Scientist: The target is a response regulator from Pedobacter, possibly just one domain of it.

Target sequence: MRKEIFLIDDDEYSLFINREIIAEHTDLPIKCFNSGIRGLEYLQSEQSVEQVLLFLDLNMPQMNGWEVLEAISSLDTKTGIQVYILSSSVDIKDQLRAQDHNLVKEYILKPLESEVAKNILT

Starting binder: MSFLKTLIRIAKKALKEAKKASKSGKPYITFSGKVYDASDYIKFLTDAFEYYVFKYFSKDVREELLKLLQ

Here is the predicted structure of the unmutated complex.
């Protein structure tokens, strides 16, 4: 089974730090996208990946994390996608919205703690 | 405190690797496809850790962490 980890976040510092933390706990391939559009384009074009763990930021320009999540729900793909929201938002409305979404496994407040990454990936 | 230990570990590893790459003259390429020479990459790392240090830690902790990047 080909399983990969995707990070979507427009902040290059967040991409770097979160990638390094995640890489400490897994040998799975990790792909980073600095926009929701680029992440979606890859998911639509790439058919060899069977499972994706997606770490998804909410607050992004052009296409925010909620719009990415909606687009993923409509994708014509066989890829199994599990979403971990990784966001600075403490708004309870965002947390409740995430709880109601069938693709979302967890709402993680930034910063990503190494122990949280370990628990997800092991 | 757990995130502080994680930041220190990542900072030390990344800076050691960047300084080694600087001595060898090899460019560093991120997974996002961006190409850095070693000095640009050291600046990127410094800026990234300063961002996190200022966002999450007190002045005294920030000063100690920034010394580790020297």
């Amino acid at each position: 089974m080909r399983k990969e980890i995707f990070l979507i976040d427009d902040d290059e510092y967040s991409l770097f730090i979160n990638r390094e933390i995640i890489a400490e706990h897994t040998d799975l391939p990790i792909k980073c996208f600095n926009s929701g559009i680029r992440g979606l384009e890859y998911l639509q074009s790439e058919q060899s990946v069977e499972q994706v763990l997606l770490f998804l930021d909410l607050n992004m320009p052009q296409m925010n994390g909620w719009e990415v999540l909606e687009a993923i729900s409509s994708l014509d793909t066989k890829t199994g996608i599990q979403v971990y929201i990784l966001s600075s938002s403490v708004d309870i409305k965002d947390q409740l919205r995430a709880q109601d979404h069938n693709l979302v496994k967890e709402y993680i407040l930034k910063p990503l703690e190494s122990e949280v990454a370990k628990n997800i990936l092991t | 405190m757990s995130f502080l230990k994680t930041l220190i570990r990542i900072a030390k590893k990344a800076l050691k690797e960047a300084k080694k790459a600087s001595k060898s003259g090899k460019p560093y390429i991120t997974f996002s496809g961006k190409v850095y020479d070693a000095s640009d990459y050291i600046k990127f790392l410094t800026d990234a850790f300063e961002y996190y240090v200022f966002k999450y830690f007190s002045k005294d902790v920030r000063e100690e962490l920034l010394k580790l990047l020297q």

Colleague: All structures and effects on binding here are computed, not measured, and reflect how a model judges the interface.

Scientist: The first mutant is L7I+A14Q+F49S. Binder L7 and A14, in helix 1, meet target I17 and, faintly, F16. Binder F49, in helix 2, lies against both.

Colleague: It is much less likely to bind, by the model, which finds no reliable pose. Losing an aromatic ring beside two hydrophobic target residues may hurt, but the edits can't be separated.

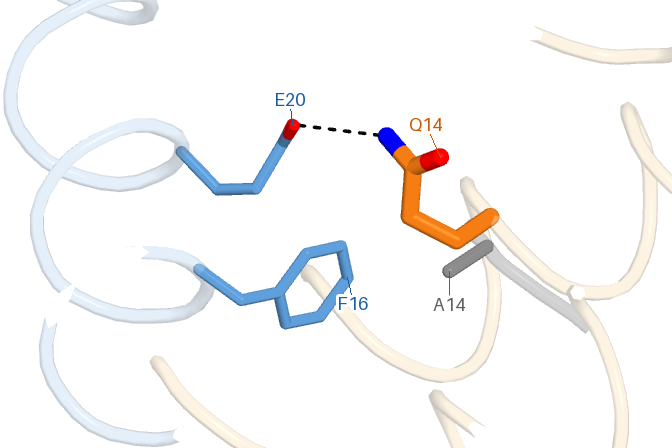
A14Q near target F16 and E20, with the old side chain gray, the new one orange and target residues blue. In every panel, a dashed line is a polar contact in that particular model; the text follows the consensus of the predictions, so the two can differ.

Scientist: What about T6Y? That helix 1 threonine rests against target I21 and S114.

Colleague: It is predicted to be deleterious, and the binder's placement becomes uncertain. Tyrosine may be too bulky here.

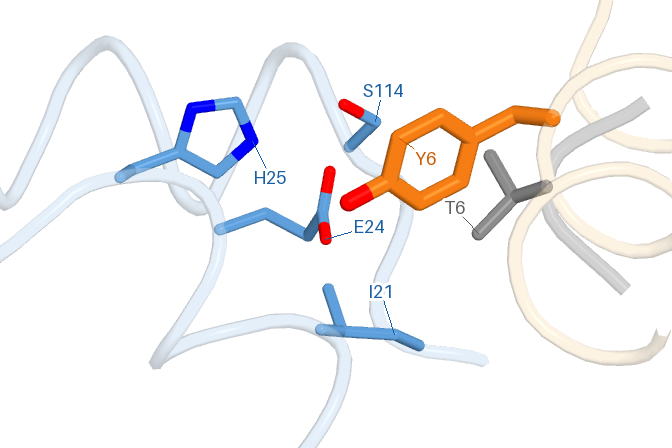
T6Y with target I21, E24, H25 and S114.

Scientist: And T6D, replacing the same threonine?

Colleague: The model calls it beneficial, making it the current lead. D6 stays against target S114 and hydrogen-bonds to its backbone, though binder K34 loses a salt bridge to target E12. A short carboxylate is a good partner for a backbone NH, which may explain the gain.

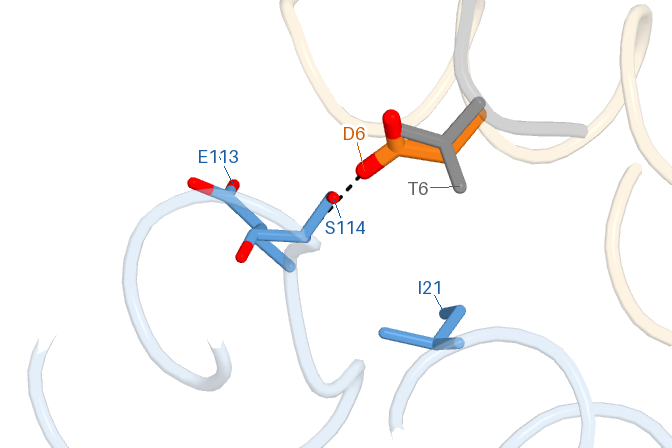
T6D with target I21, E113 and S114.

Scientist: Next is A48M, in helix 2, where alanine touches target Y13.

Colleague: This mutant is more likely to bind, by the model, and becomes the current lead. Methionine reaches both target Y13 and F16, and nearby contacts shift, with binder Y52 now hydrogen-bonding to the target backbone at Y13 and S14. The long, flexible side chain probably fills space that alanine leaves empty.

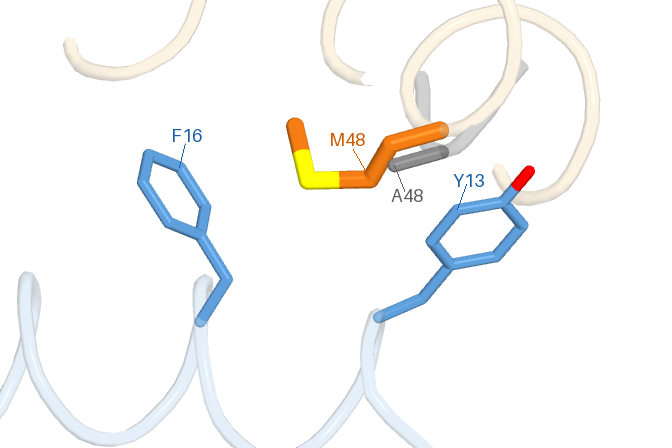
A48M with target Y13 and F16.

Scientist: Its neighbor D47 now only grazes target Y13. What does D47N do?

Colleague: The prediction is neutral, so D47 stays. Asparagine makes the same faint contact, suggesting the charge matters little.

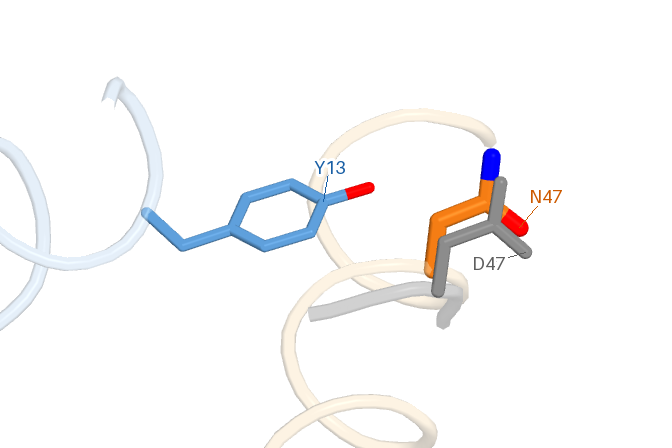
D47N beside target Y13.

Scientist: Now K13R+A14N+F31G. In helix 1, binder K13 has no lasting contact and A14 brushes target F16. Binder F31, in a loop, lies against target L15, F16, R19 and C32.

Colleague: Together they are predicted to be beneficial, and all three enter the current lead. Binder R13 forms salt bridges with target E20 and E24, while N14 meets target F16 and hydrogen-bonds to E20. G31 gives up most of the loop's packing, but binder Y28 gains contact with target F16, and K34 with E12. Pairing with the glutamates plausibly helps, though no single edit can take the credit.

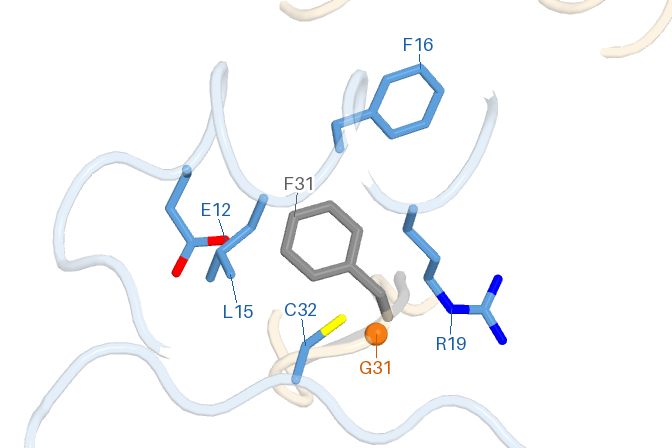
F31G with target E12, L15, F16, R19 and C32.

Scientist: How about R9Y+D47E+Y56R? Binder R9, in helix 1, forms a salt bridge with target E24, D47 skims Y13, and Y56, in helix 2, sits against P111.

Colleague: The predicted effect is strongly deleterious, with no dependable pose. Removing a salt bridge or putting a positive charge near target K110 could each contribute.

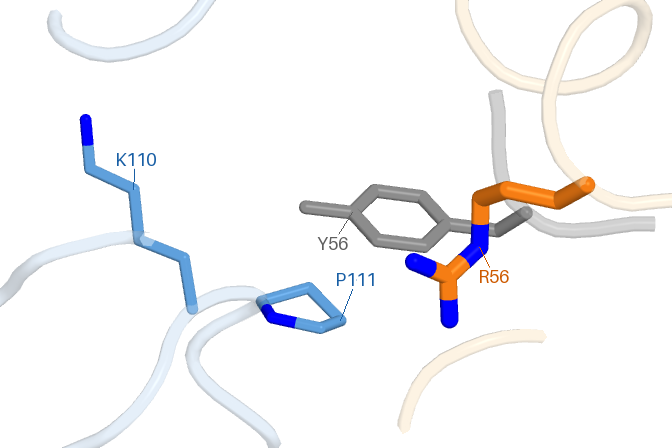
Y56R, overlaid on the earlier design's pose, with target K110 and P111.

Scientist: Take D6N+M48A+Y52E. Binder D6 hydrogen-bonds to target S114, and M48 contacts Y13 and F16. Binder Y52, in helix 2, lies against target Y13 and I17 and hydrogen-bonds to the S14 backbone.

Colleague: Binding becomes far less likely, and the model can't place the binder with confidence. The mutant alters two residues that each helped earlier and swaps an aromatic ring for a charge, so the cause may be shared.

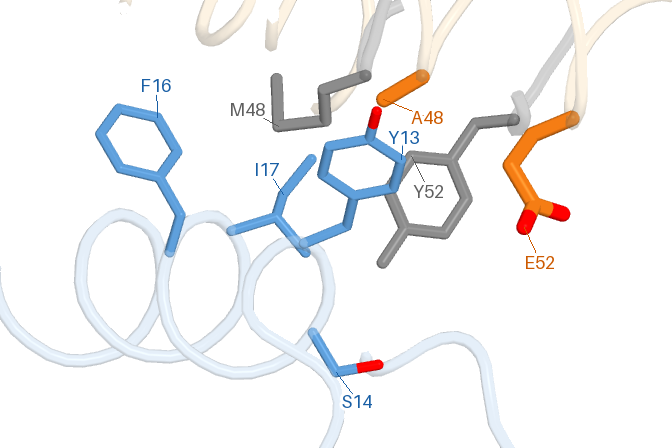
Y52E and M48A, overlaid on the earlier design's pose, with target Y13, S14, F16 and I17.

Scientist: What of K16R? This helix 1 lysine makes no consistent target contact.

Colleague: It is predicted to be neutral and isn't kept. Arginine finds no steady partner either, as might be expected away from the interface.

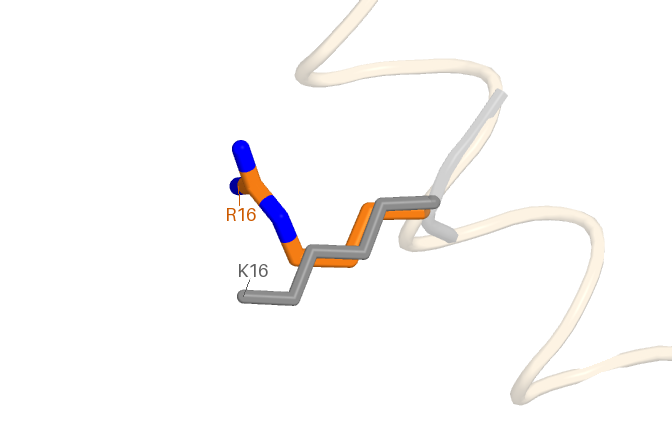
K16R, with no target residue close enough to draw.

Scientist: Then D6T+S39D+M48L. Binder D6 holds the target S114 backbone, S39 in helix 2 has no regular contact, and M48 meets target Y13 and F16.

Colleague: The model rates it as highly deleterious. T6 touches target I21 but lacks the hydrogen bond, D39 stays out of contact, and L48 still meets both rings. Binder N14 and Y28 leave target F16, and S32 loses a hydrogen bond to target E12. Undoing T6D probably costs something, though leucine's branched shape may also fit less well.

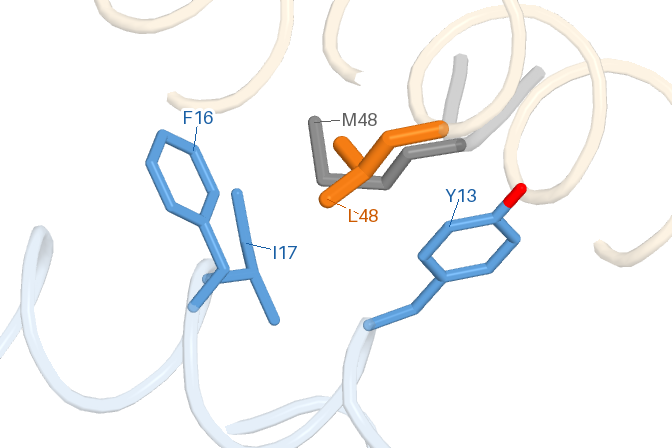
M48L with target Y13, F16 and I17.

Scientist: And S2H+F3L+Y28M? At the start of helix 1, binder S2 grazes target E113, and F3 contacts I17 and P111. Binder Y28, in strand 1, touches target F16.

Colleague: That mutant is far less likely to bind, by the model. H2 remains marginal, L3 keeps only target P111, M28 has no steady contact, and binder D6 no longer packs against target S114. Losing two aromatic rings plausibly loosens the fit, but neither loss is isolated.

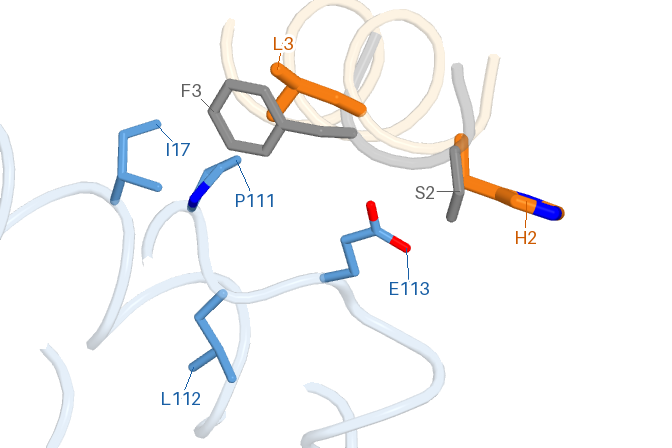
F3L and S2H with target I17, P111, L112 and E113.

Scientist: What about Y52E alone, replacing the tyrosine that meets target Y13, S14 and I17?

Colleague: It is predicted to be strongly deleterious. Glutamate loses those contacts and sits near target D11, and binder Y28 leaves target F16. Repulsion between like charges probably adds to the lost packing.

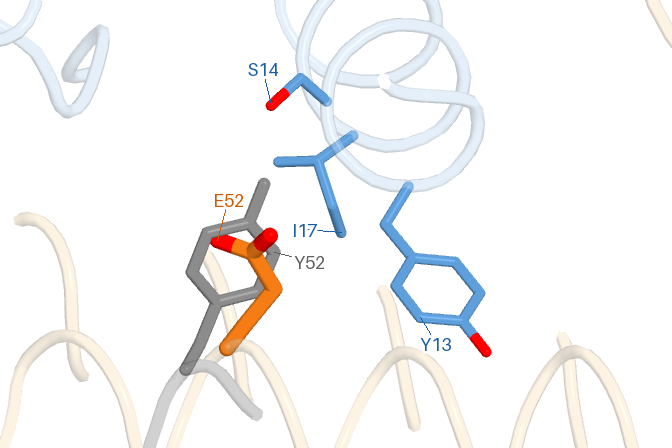
Y52E with target Y13, S14 and I17.

Scientist: Now N14E+Y52E+Y56Q. Binder N14 touches target F16 and hydrogen-bonds to E20, Y52 has those same three partners, and Y56 rests on target P111.

Colleague: Predicted binding falls sharply. Binder E14 lies close to the like charge of target E20, E52 scarcely reaches Y13, and Q56 has no steady partner. Y52E is damaging alone, so the other edits' share is unclear.

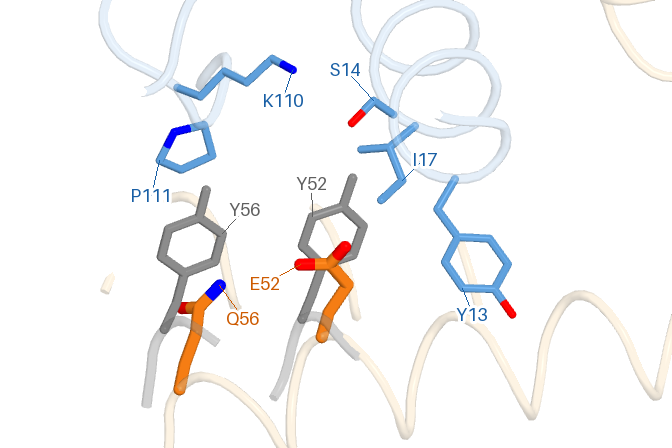
Y52E and Y56Q with target Y13, S14, I17, K110 and P111.

Scientist: What happens with D47F, where the aspartate just brushes target Y13?

Colleague: The model finds it strongly deleterious. Phenylalanine hardly touches Y13 either, and binder Y28 loses target F16. The contacts don't explain so large a drop.

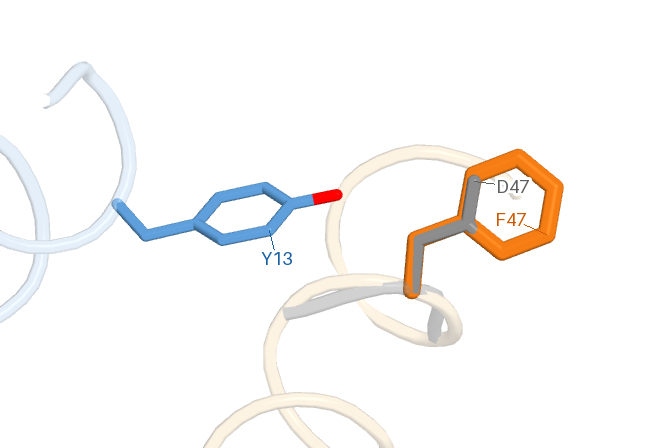
D47F beside target Y13.

Scientist: And M48N, at the methionine against target Y13 and F16?

Colleague: It is much less likely to bind, with no trustworthy pose from the model. A short, polar amide is probably a poor substitute for a long nonpolar chain against those rings.

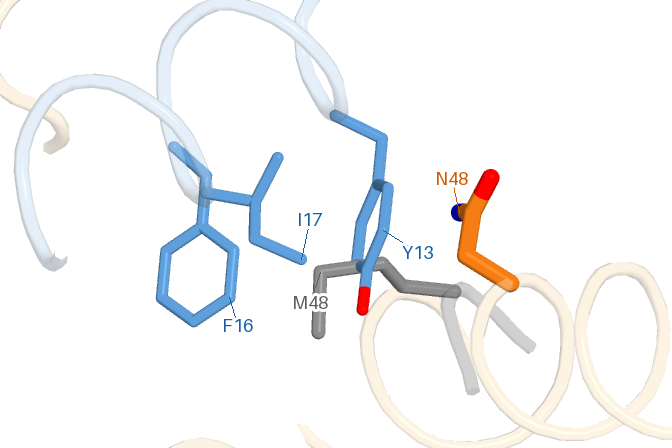
M48N with target Y13, F16 and I17.

Scientist: How does Y52Q fare, replacing the ring against target Y13 and I17 and its bond to S14?

Colleague: It comes out neutral in the prediction, so tyrosine stays. Glutamine hydrogen-bonds to the target Y13 backbone. Binder Y51 gains a hydrogen bond to target D11, D47 meets Y13 and Y56 meets K110, while Y28 leaves F16. The ring seems dispensable if an uncharged side chain still bonds to the backbone.

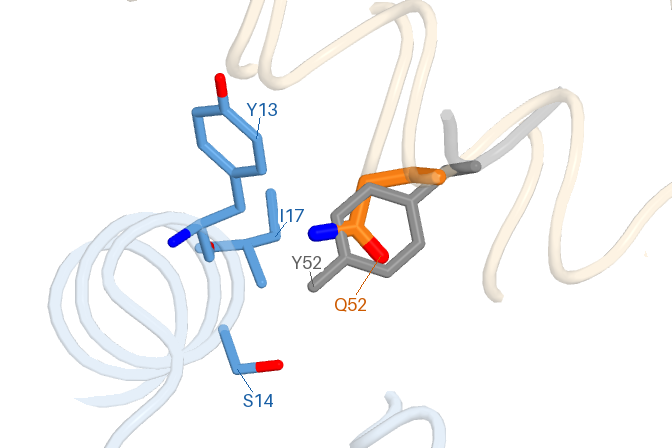
Y52Q with target Y13, S14 and I17.

Scientist: And Y52L, at that same tyrosine?

Colleague: This one is predicted to be deleterious, though less so than glutamate. Leucine keeps target I17 but makes no hydrogen bond, and binder Y51 again bonds to target D11. Of the residues tried at 52, the two that fare best both donate a hydrogen bond to the backbone, suggesting that packing alone falls short.

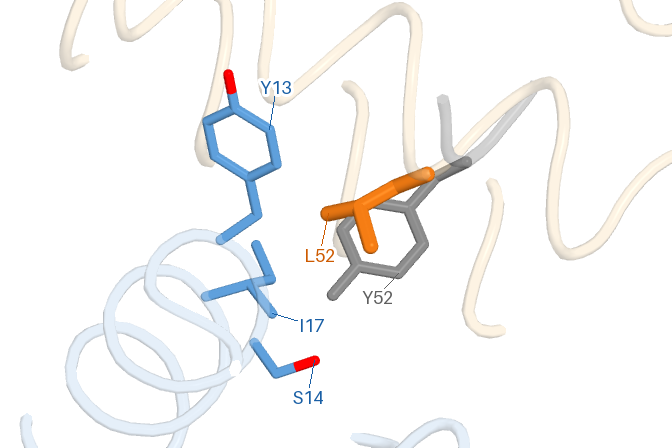
Y52L with target Y13, S14 and I17.

Scientist: What about I10V? This helix 1 isoleucine contacts target I17, E20 and I21.

Colleague: The model predicts a neutral effect, and I10 stays. Valine keeps only E20, so the isoleucine's extra reach seems to add little.

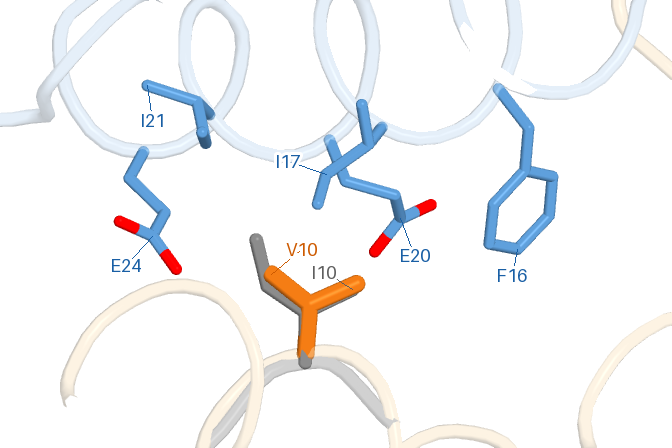
I10V with target F16, I17, E20, I21 and E24.

Scientist: Which design comes out best overall?

Colleague: The current lead, carrying T6D+K13R+A14N+F31G+A48M. By the model, it is far more likely to bind than the start, and its interface is confidently predicted.

Final binder: MSFLKDLIRIAKRNLKEAKKASKSGKPYITGSGKVYDASDYIKFLTDMFEYYVFKYFSKDVREELLKLLQ

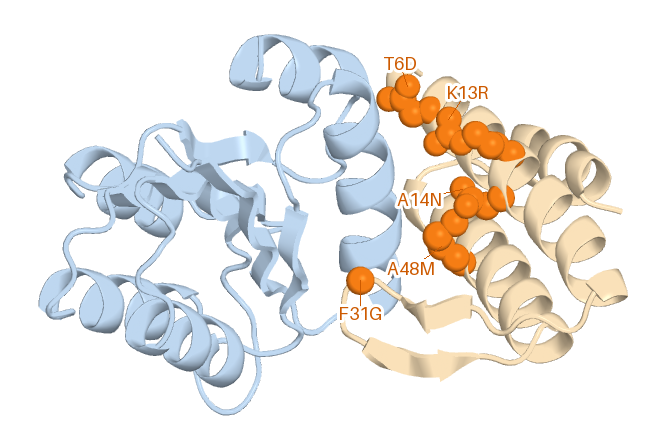
The final complex, with the target pale blue, the binder pale orange and side chains that differ from the start as orange spheres.

Scientist: So what does this target want from a binder?

Colleague: The predictions favor nonpolar cover over target Y13, F16 and I17, supplied largely by binder F44, L45, M48 and Y52, with help from Y28, Y41, Y51 and I10. Position 48 does best with methionine, and 52 with an uncharged hydrogen-bond donor, tyrosine or glutamine. Binder F3 and Y56 cover target P111, though neither is tested alone.

Around that patch, they favor aspartate at binder position 6 for the target S114 backbone. Arginines at 9 and 13 and asparagine at 14 complement target E20 and E24, although their support comes only from combined edits.

They disfavor tyrosine at 6, phenylalanine at 47, a short polar residue at 48, and leucine at 52. Negative charge facing the target's acidic residues also looks best avoided, clearly at 52 near target D11 and possibly at 14 near target E20.